Changing a nanobody against toxin CcdB from Devosia

The target, toxin CcdB: MARYDVRSSADGYLYVEVQADILDQLNTRVVIPLMSLDVAPVPAGRLNPIIRVADVPLSLVTQYLAAVRASTLGPVVGSVAHEQDRISLALDMLLKGY

The starting nanobody, numbered sequentially along its chain: QVQLQESGGGLVQAGGSLRLSCATSTHLSDSTVMAWFRQAPGKEREFVAVLIPILDTIDYANSVKNRFTISRDNAKNTVYLQMNSLKPEDTAVYYCAAGRRLDGYREEERYDNWGQGTQVTVSS

Every structure and every shift in binding described here is a prediction, not a measurement.

1. Problem: The starting nanobody has no reliably modelled position on the target, so its contacts are unknown. What follows from changing its Ser31 to Thr in CDR1 and Arg100 to Trp in CDR3? Solution: The candidate is a poorer predicted binder. It cannot be placed reliably either, so no contact explains the result.

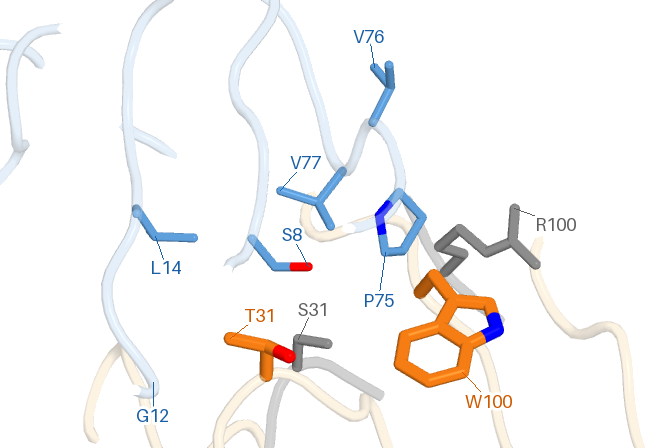
Binder Ser31 to Thr and Arg100 to Trp, with old side chains gray, new ones orange, and target residues, including Ser8, Leu14 and Val77, blue. The close-ups each come from a single predicted structure, whose polar contacts are dashed; a bond that most other predictions lack is treated as absent in the text.

2. Problem: Again with no known contacts, the binder changes Leu55 to Phe in CDR2 and Tyr105 to Met in CDR3. What comes of adding one aromatic ring and removing another? Solution: Predicted affinity falls. The placement stays uncertain, and the two effects cannot be separated.

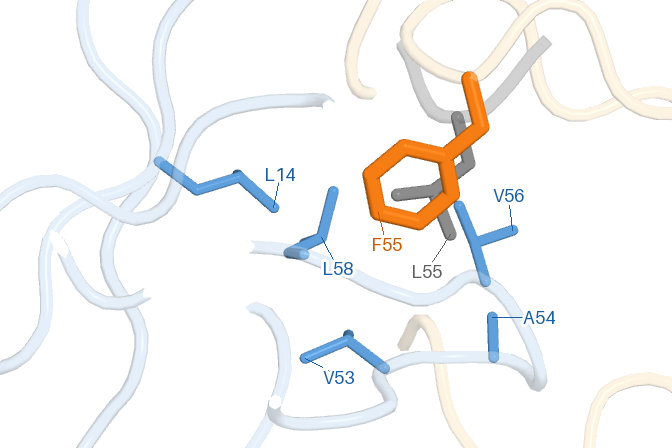
Binder Leu55 to Phe, with target Leu14, Val53, Val56 and Leu58.

3. Problem: What if the binder changes Ile54 to Thr, making CDR2 more polar, and Leu102 to Met, giving CDR3 a more flexible side chain? Solution: This candidate is less likely to bind, by the model. There is no dependable complex to show why.

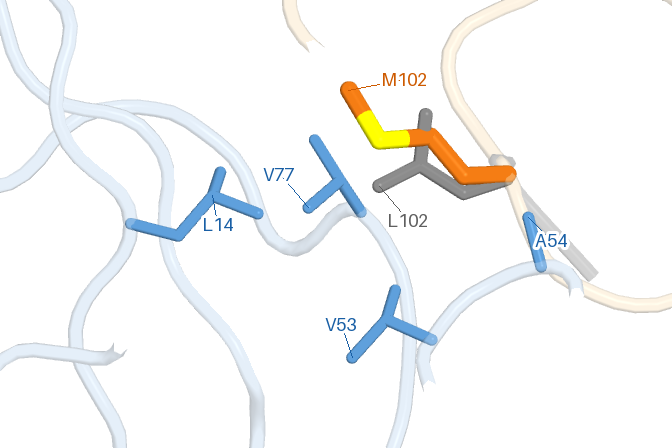
Binder Leu102 to Met, with target Leu14, Val53, Ala54 and Val77.

4. Problem: Changing binder Leu102 to Ile keeps the size and hydrophobicity but moves the branch toward the backbone. Does that matter? Solution: The predicted effect is negative. Side-chain shape may count here, although the contacts remain unresolved.

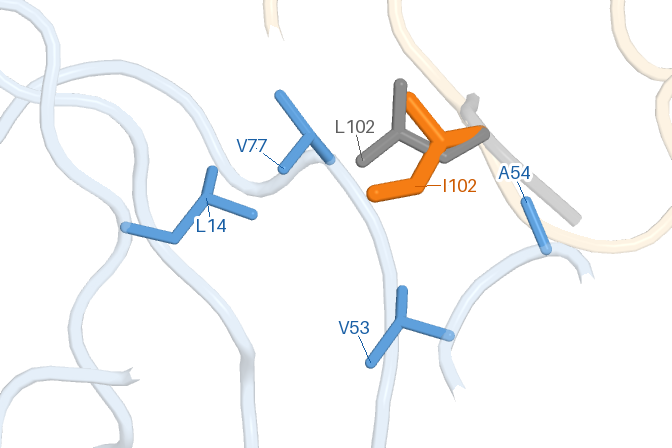
Binder Leu102 to Ile, with target Leu14, Val53, Ala54 and Val77.

5. Problem: How does the binder fare when Arg100 to Leu and Arg101 to Pro remove two positive charges from CDR3? Solution: It is predicted to bind more weakly. Proline could restrict the loop, but without a trustworthy placement the cause is open.

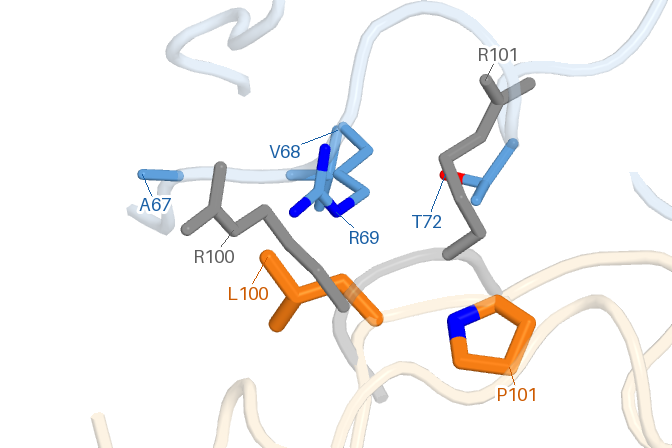
Binder Arg100 to Leu and Arg101 to Pro, with the old binder laid onto the new pose beside target Ala67, Val68, Arg69 and Thr72.

6. Problem: Binder Ile54 to Arg adds a charge to CDR2, while Arg100 to Lys preserves one in CDR3. What is their joint effect? Solution: Predicted affinity drops, again with no settled interface to interpret. The starting nanobody is still the parent sequence.

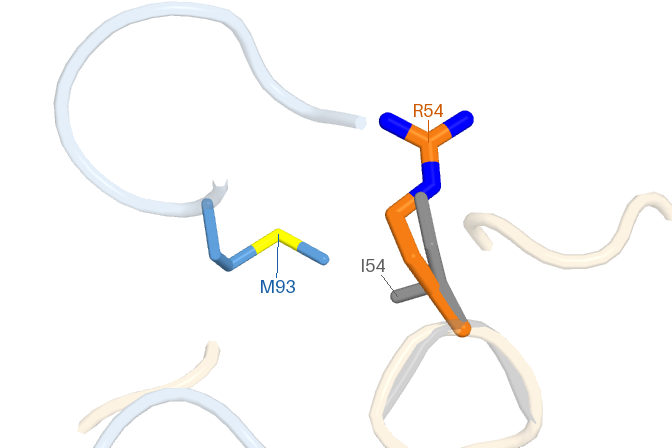
Binder Ile54 to Arg, with the old binder laid onto the new pose beside target Met93.

7. Problem: Binder Asp56 to Arg reverses a charge in CDR2, at a position with no established contacts. What happens? Solution: Predicted affinity rises sharply, and this candidate becomes the parent sequence. The nanobody now has a well-defined modelled position, where its Arg56 forms a salt bridge with Asp38 in a target loop. The old aspartate may have been repelled there, so the gain could come from removing the negative charge as well as from forming the bridge.

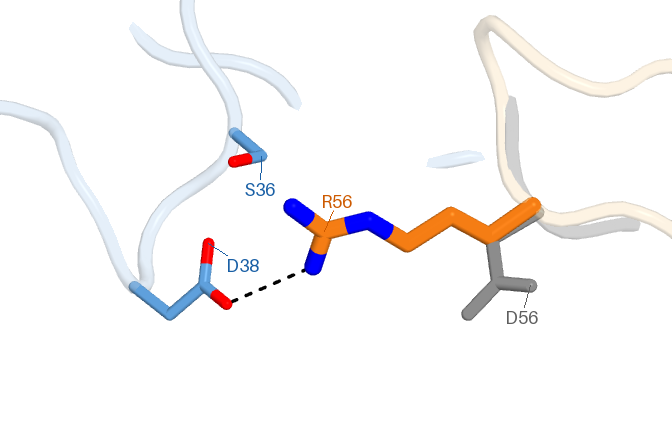
Binder Asp56 to Arg, with target Ser36 and Asp38.

8. Problem: Binder Thr32, in CDR1, makes no lasting contact with the target. What does Thr32 to Ser do? Solution: Predicted binding is about the same, and the change is not kept. Serine finds no steady partner either, so the lost methyl group probably has little role at the interface.

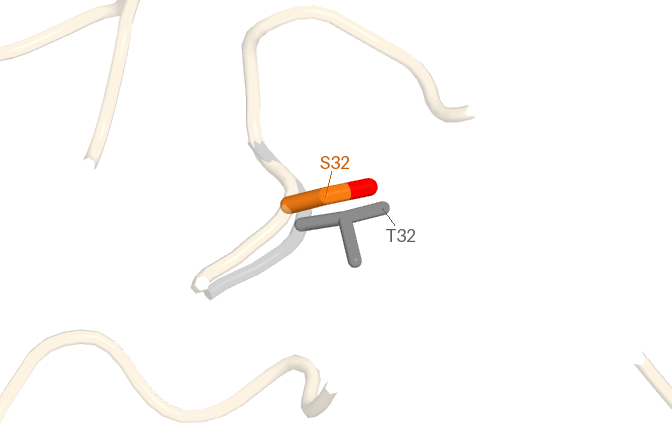
Binder Thr32 to Ser, with no target residue close enough to draw.

9. Problem: Binder Thr32 to Ser, away from the contacts, is now paired with Thr57 to Lys in CDR2, where threonine only grazes target Val56. How does the pair fare? Solution: The candidate is a better predicted binder, and both changes are carried forward. Lys57 lies against target Val56 and hydrogen-bonds to the backbone of target Ala54, while binder Leu55 gains contact with target Val53. Since Ser32 alone made little difference, lysine is the likely cause, its long carbon chain supplying packing and its amine a hydrogen bond.

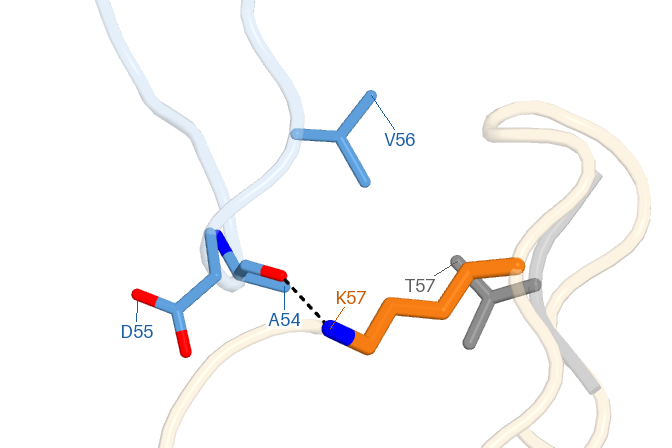
Binder Thr57 to Lys, with target Ala54, Asp55 and Val56.

10. Problem: Binder Ser31 brushes target Ser8, and binder Arg101 lightly touches target Val76, Val77 and Gly78. What follows from Ser31 to Phe with Arg101 to Ile? Solution: The candidate is predicted to bind more tightly and becomes the parent sequence. Phe31 has no persistent target contact, whereas Ile101 rests against target Val77. A branched hydrocarbon plausibly suits that strand valine better than arginine does, but neither change is tested alone.

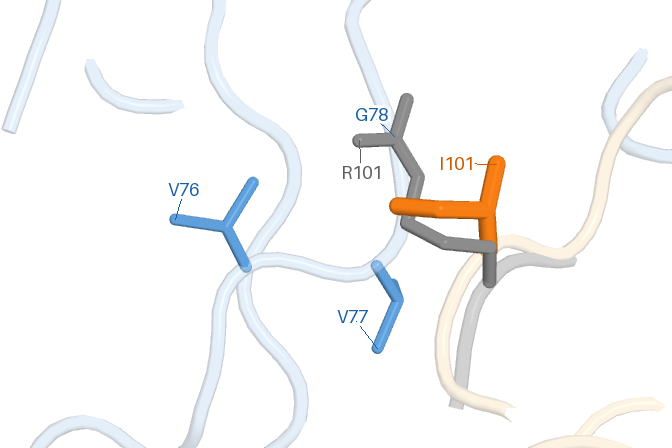
Binder Arg101 to Ile, with target Val76, Val77 and Gly78.

11. Problem: Binder Lys57 and Asp103, the latter in CDR3, both hydrogen-bond to the backbone of target Ala54, and Lys57 also leans on target Val56. What do Lys57 to Ile and Asp103 to Tyr do? Solution: The predicted effect is strongly negative. The nanobody can no longer be placed with confidence. Isoleucine's side chain cannot hydrogen-bond and tyrosine is much bulkier than aspartate, so both polar links may be disrupted.

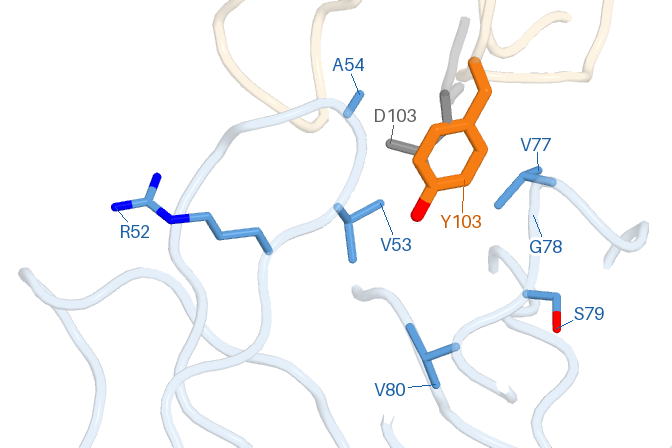
Binder Asp103 to Tyr, with target residues including Arg52, Val53, Ala54 and Val77.

12. Problem: What if the only change is binder Asp103 to Val, at the residue that hydrogen-bonds to target Ala54? Solution: By the model, this candidate is far less likely to bind. Val103 merely skims target Ala54, and neighbouring binder Leu102 loses its packing against target Leu14. The aspartate's hydrogen bond probably helps hold CDR3 in position, which a nonpolar side chain of similar size fails to do.

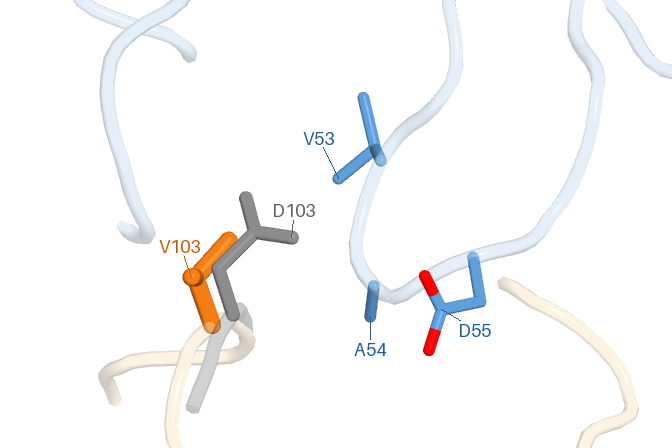
Binder Asp103 to Val, with target Val53, Ala54 and Asp55.

13. Problem: In CDR2, binder Ile52 just reaches target Ala54, while binder Lys57 bonds to that residue's backbone and contacts target Val56. How do Ile52 to Met and Lys57 to Met compare? Solution: The candidate is a poorer predicted binder. Met52 settles against target Ala54 and Met57 still meets target Val56, but position 57 loses its hydrogen bond, and binder Ile54 no longer packs against target Tyr13. The added packing apparently does not offset these losses, though either change could be responsible.

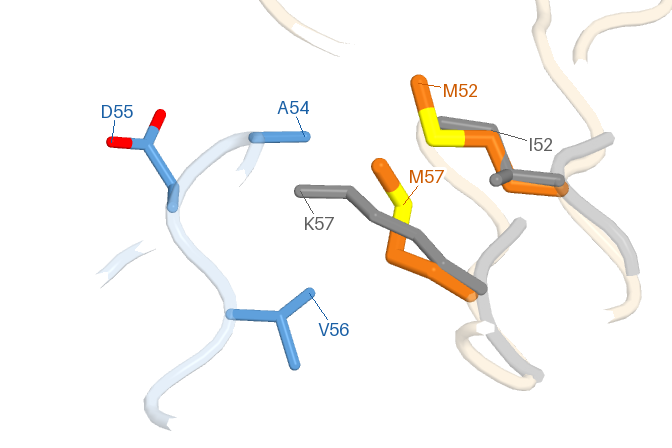
Binder Ile52 to Met and Lys57 to Met, with target Ala54, Asp55 and Val56.

14. Problem: Binder Arg56 hydrogen-bonds to target Ser36 and pairs with target Asp38. Binder Leu102 nestles among target Leu14, Val53 and Val77, sharing a backbone-to-backbone hydrogen bond with that last valine. What do Arg56 to Ser and Leu102 to Ser bring? Solution: Predicted affinity falls steeply, and no reliable placement remains. Serine is probably too small and polar to fill leucine's hydrophobic site, although the change at binder position 56 may also contribute.

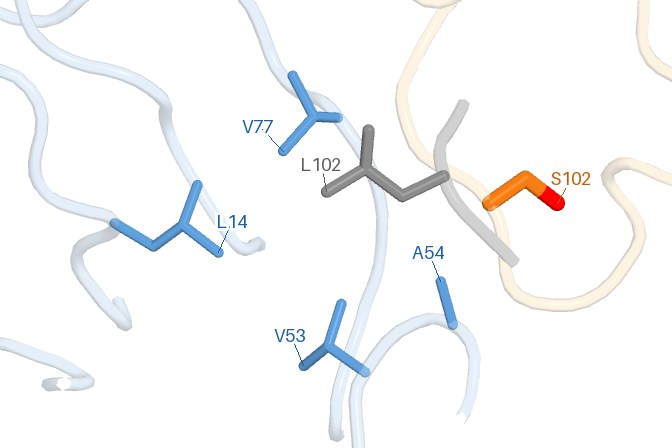
Binder Leu102 to Ser, with the variant laid onto the earlier pose beside target Leu14, Val53, Ala54 and Val77.

15. Problem: Binder Arg56 engages target Ser36 and Asp38, and binder Tyr105 lies against target Ala54. What is the effect of Arg56 to His with Tyr105 to Thr? Solution: The candidate is predicted to bind more weakly. Neither new residue keeps a steady target contact. Both are shorter and may lack the reach, but this pair alone cannot show which loss matters.

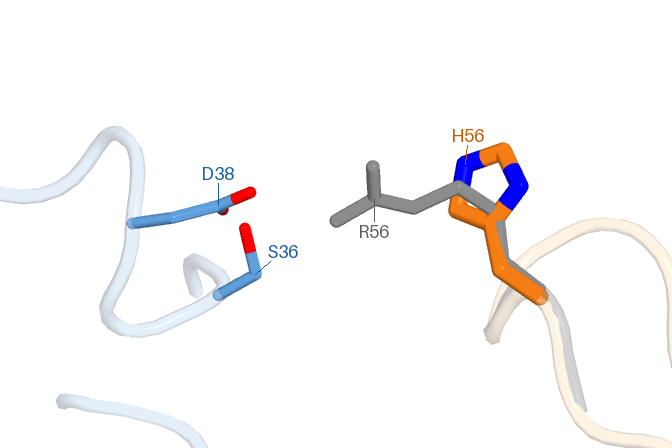
Binder Arg56 to His, with target Ser36 and Asp38.

16. Problem: Binder Leu55 sits against Val53, Val56 and Leu58 on the target's strands. How does Leu55 to Phe fare in the present parent sequence? Solution: The predicted effect is negative. The ring keeps those partners and adds target Leu14 and Ala54, but binder Ile54 loses its packing with target Gly12 and Tyr13, and binder Arg56 loses its salt bridge. The larger side chain seems to gain contacts by displacing its CDR2 neighbours.

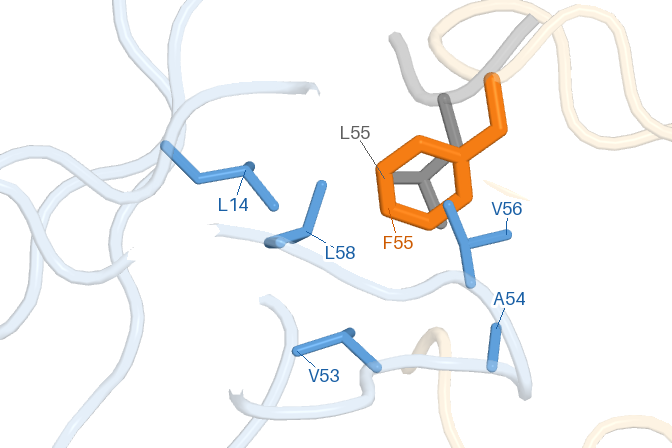
Binder Leu55 to Phe, with target Leu14, Val53, Ala54, Val56 and Leu58.

17. Problem: What does binder Arg56 to His do by itself, given arginine's bonds to target Ser36 and Asp38? Solution: Predicted affinity is essentially unchanged, and the parent sequence keeps arginine. His56 makes no lasting target contact, so those bonds appear dispensable. This suggests that candidate 7 gained mainly by shedding aspartate, and that candidate 15 suffered mainly from losing binder Tyr105.

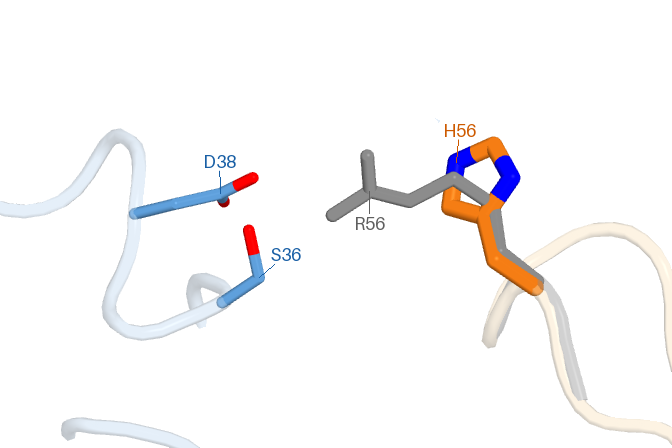
Binder Arg56 to His, beside target Ser36 and Asp38.

18. Problem: Binder Leu55 to Met puts an unbranched side chain where leucine meets target Val53, Val56 and Leu58. What results? Solution: The model rates this candidate less likely to bind. Methionine touches the same residues, so the contacts do not explain the difference. Leucine's compact, branched shape may fit better than either a flexible chain or a ring.

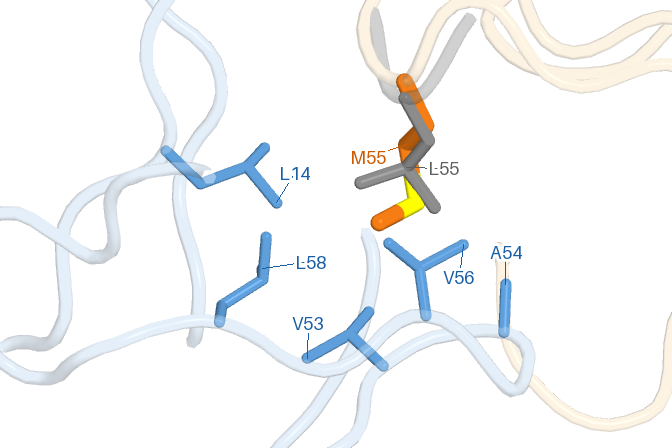
Binder Leu55 to Met, with target Leu14, Val53, Val56 and Leu58.

The best predicted binder is candidate 10, which carries Ser31 to Phe, Thr32 to Ser, Asp56 to Arg, Thr57 to Lys and Arg101 to Ile. It has a confidently modelled interface and is predicted to bind far more tightly than the starting nanobody.

Its sequence: QVQLQESGGGLVQAGGSLRLSCATSTHLSDFSVMAWFRQAPGKEREFVAVLIPILRKIDYANSVKNRFTISRDNAKNTVYLQMNSLKPEDTAVYYCAAGRILDGYREEERYDNWGQGTQVTVSS

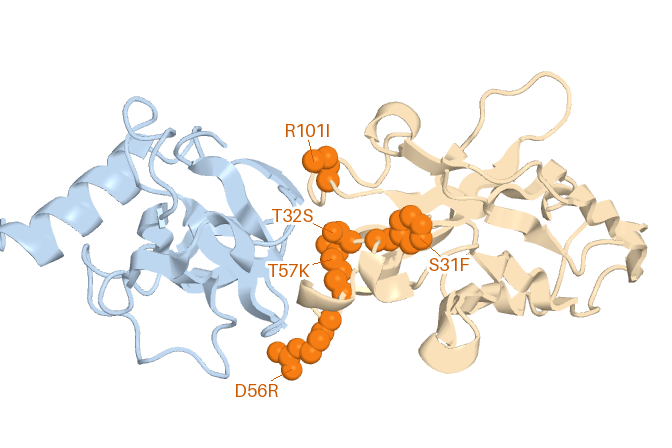
The whole final complex, with the target pale blue, the binder pale orange, and side chains that differ from the start as orange spheres.

The predictions favor a binder that covers the target's hydrophobic strand residues with aliphatic side chains from CDR2 and CDR3. Binder Ile54 contacts target Ser8, Gly12, Tyr13 and Leu14, and binder Leu55 covers target Val53, Val56 and Leu58. Binder Leu102 sits among target Leu14, Val53 and Val77 and bonds to the Val77 backbone. Around them, binder Arg100, Ile101 and Tyr105 rest on target Pro75, Val77 and Ala54, respectively.

They also favor polar side chains that reach the backbone of target Ala54, as binder Lys57 and Asp103 do. At binder position 56, near target Asp38, arginine and histidine serve about equally, and aspartate is the residue to avoid. The predictions likewise argue against a nonpolar residue at binder position 103, threonine in place of Tyr105, and replacing Leu55 or Leu102, where even the similar hydrophobic residues tried lower predicted affinity.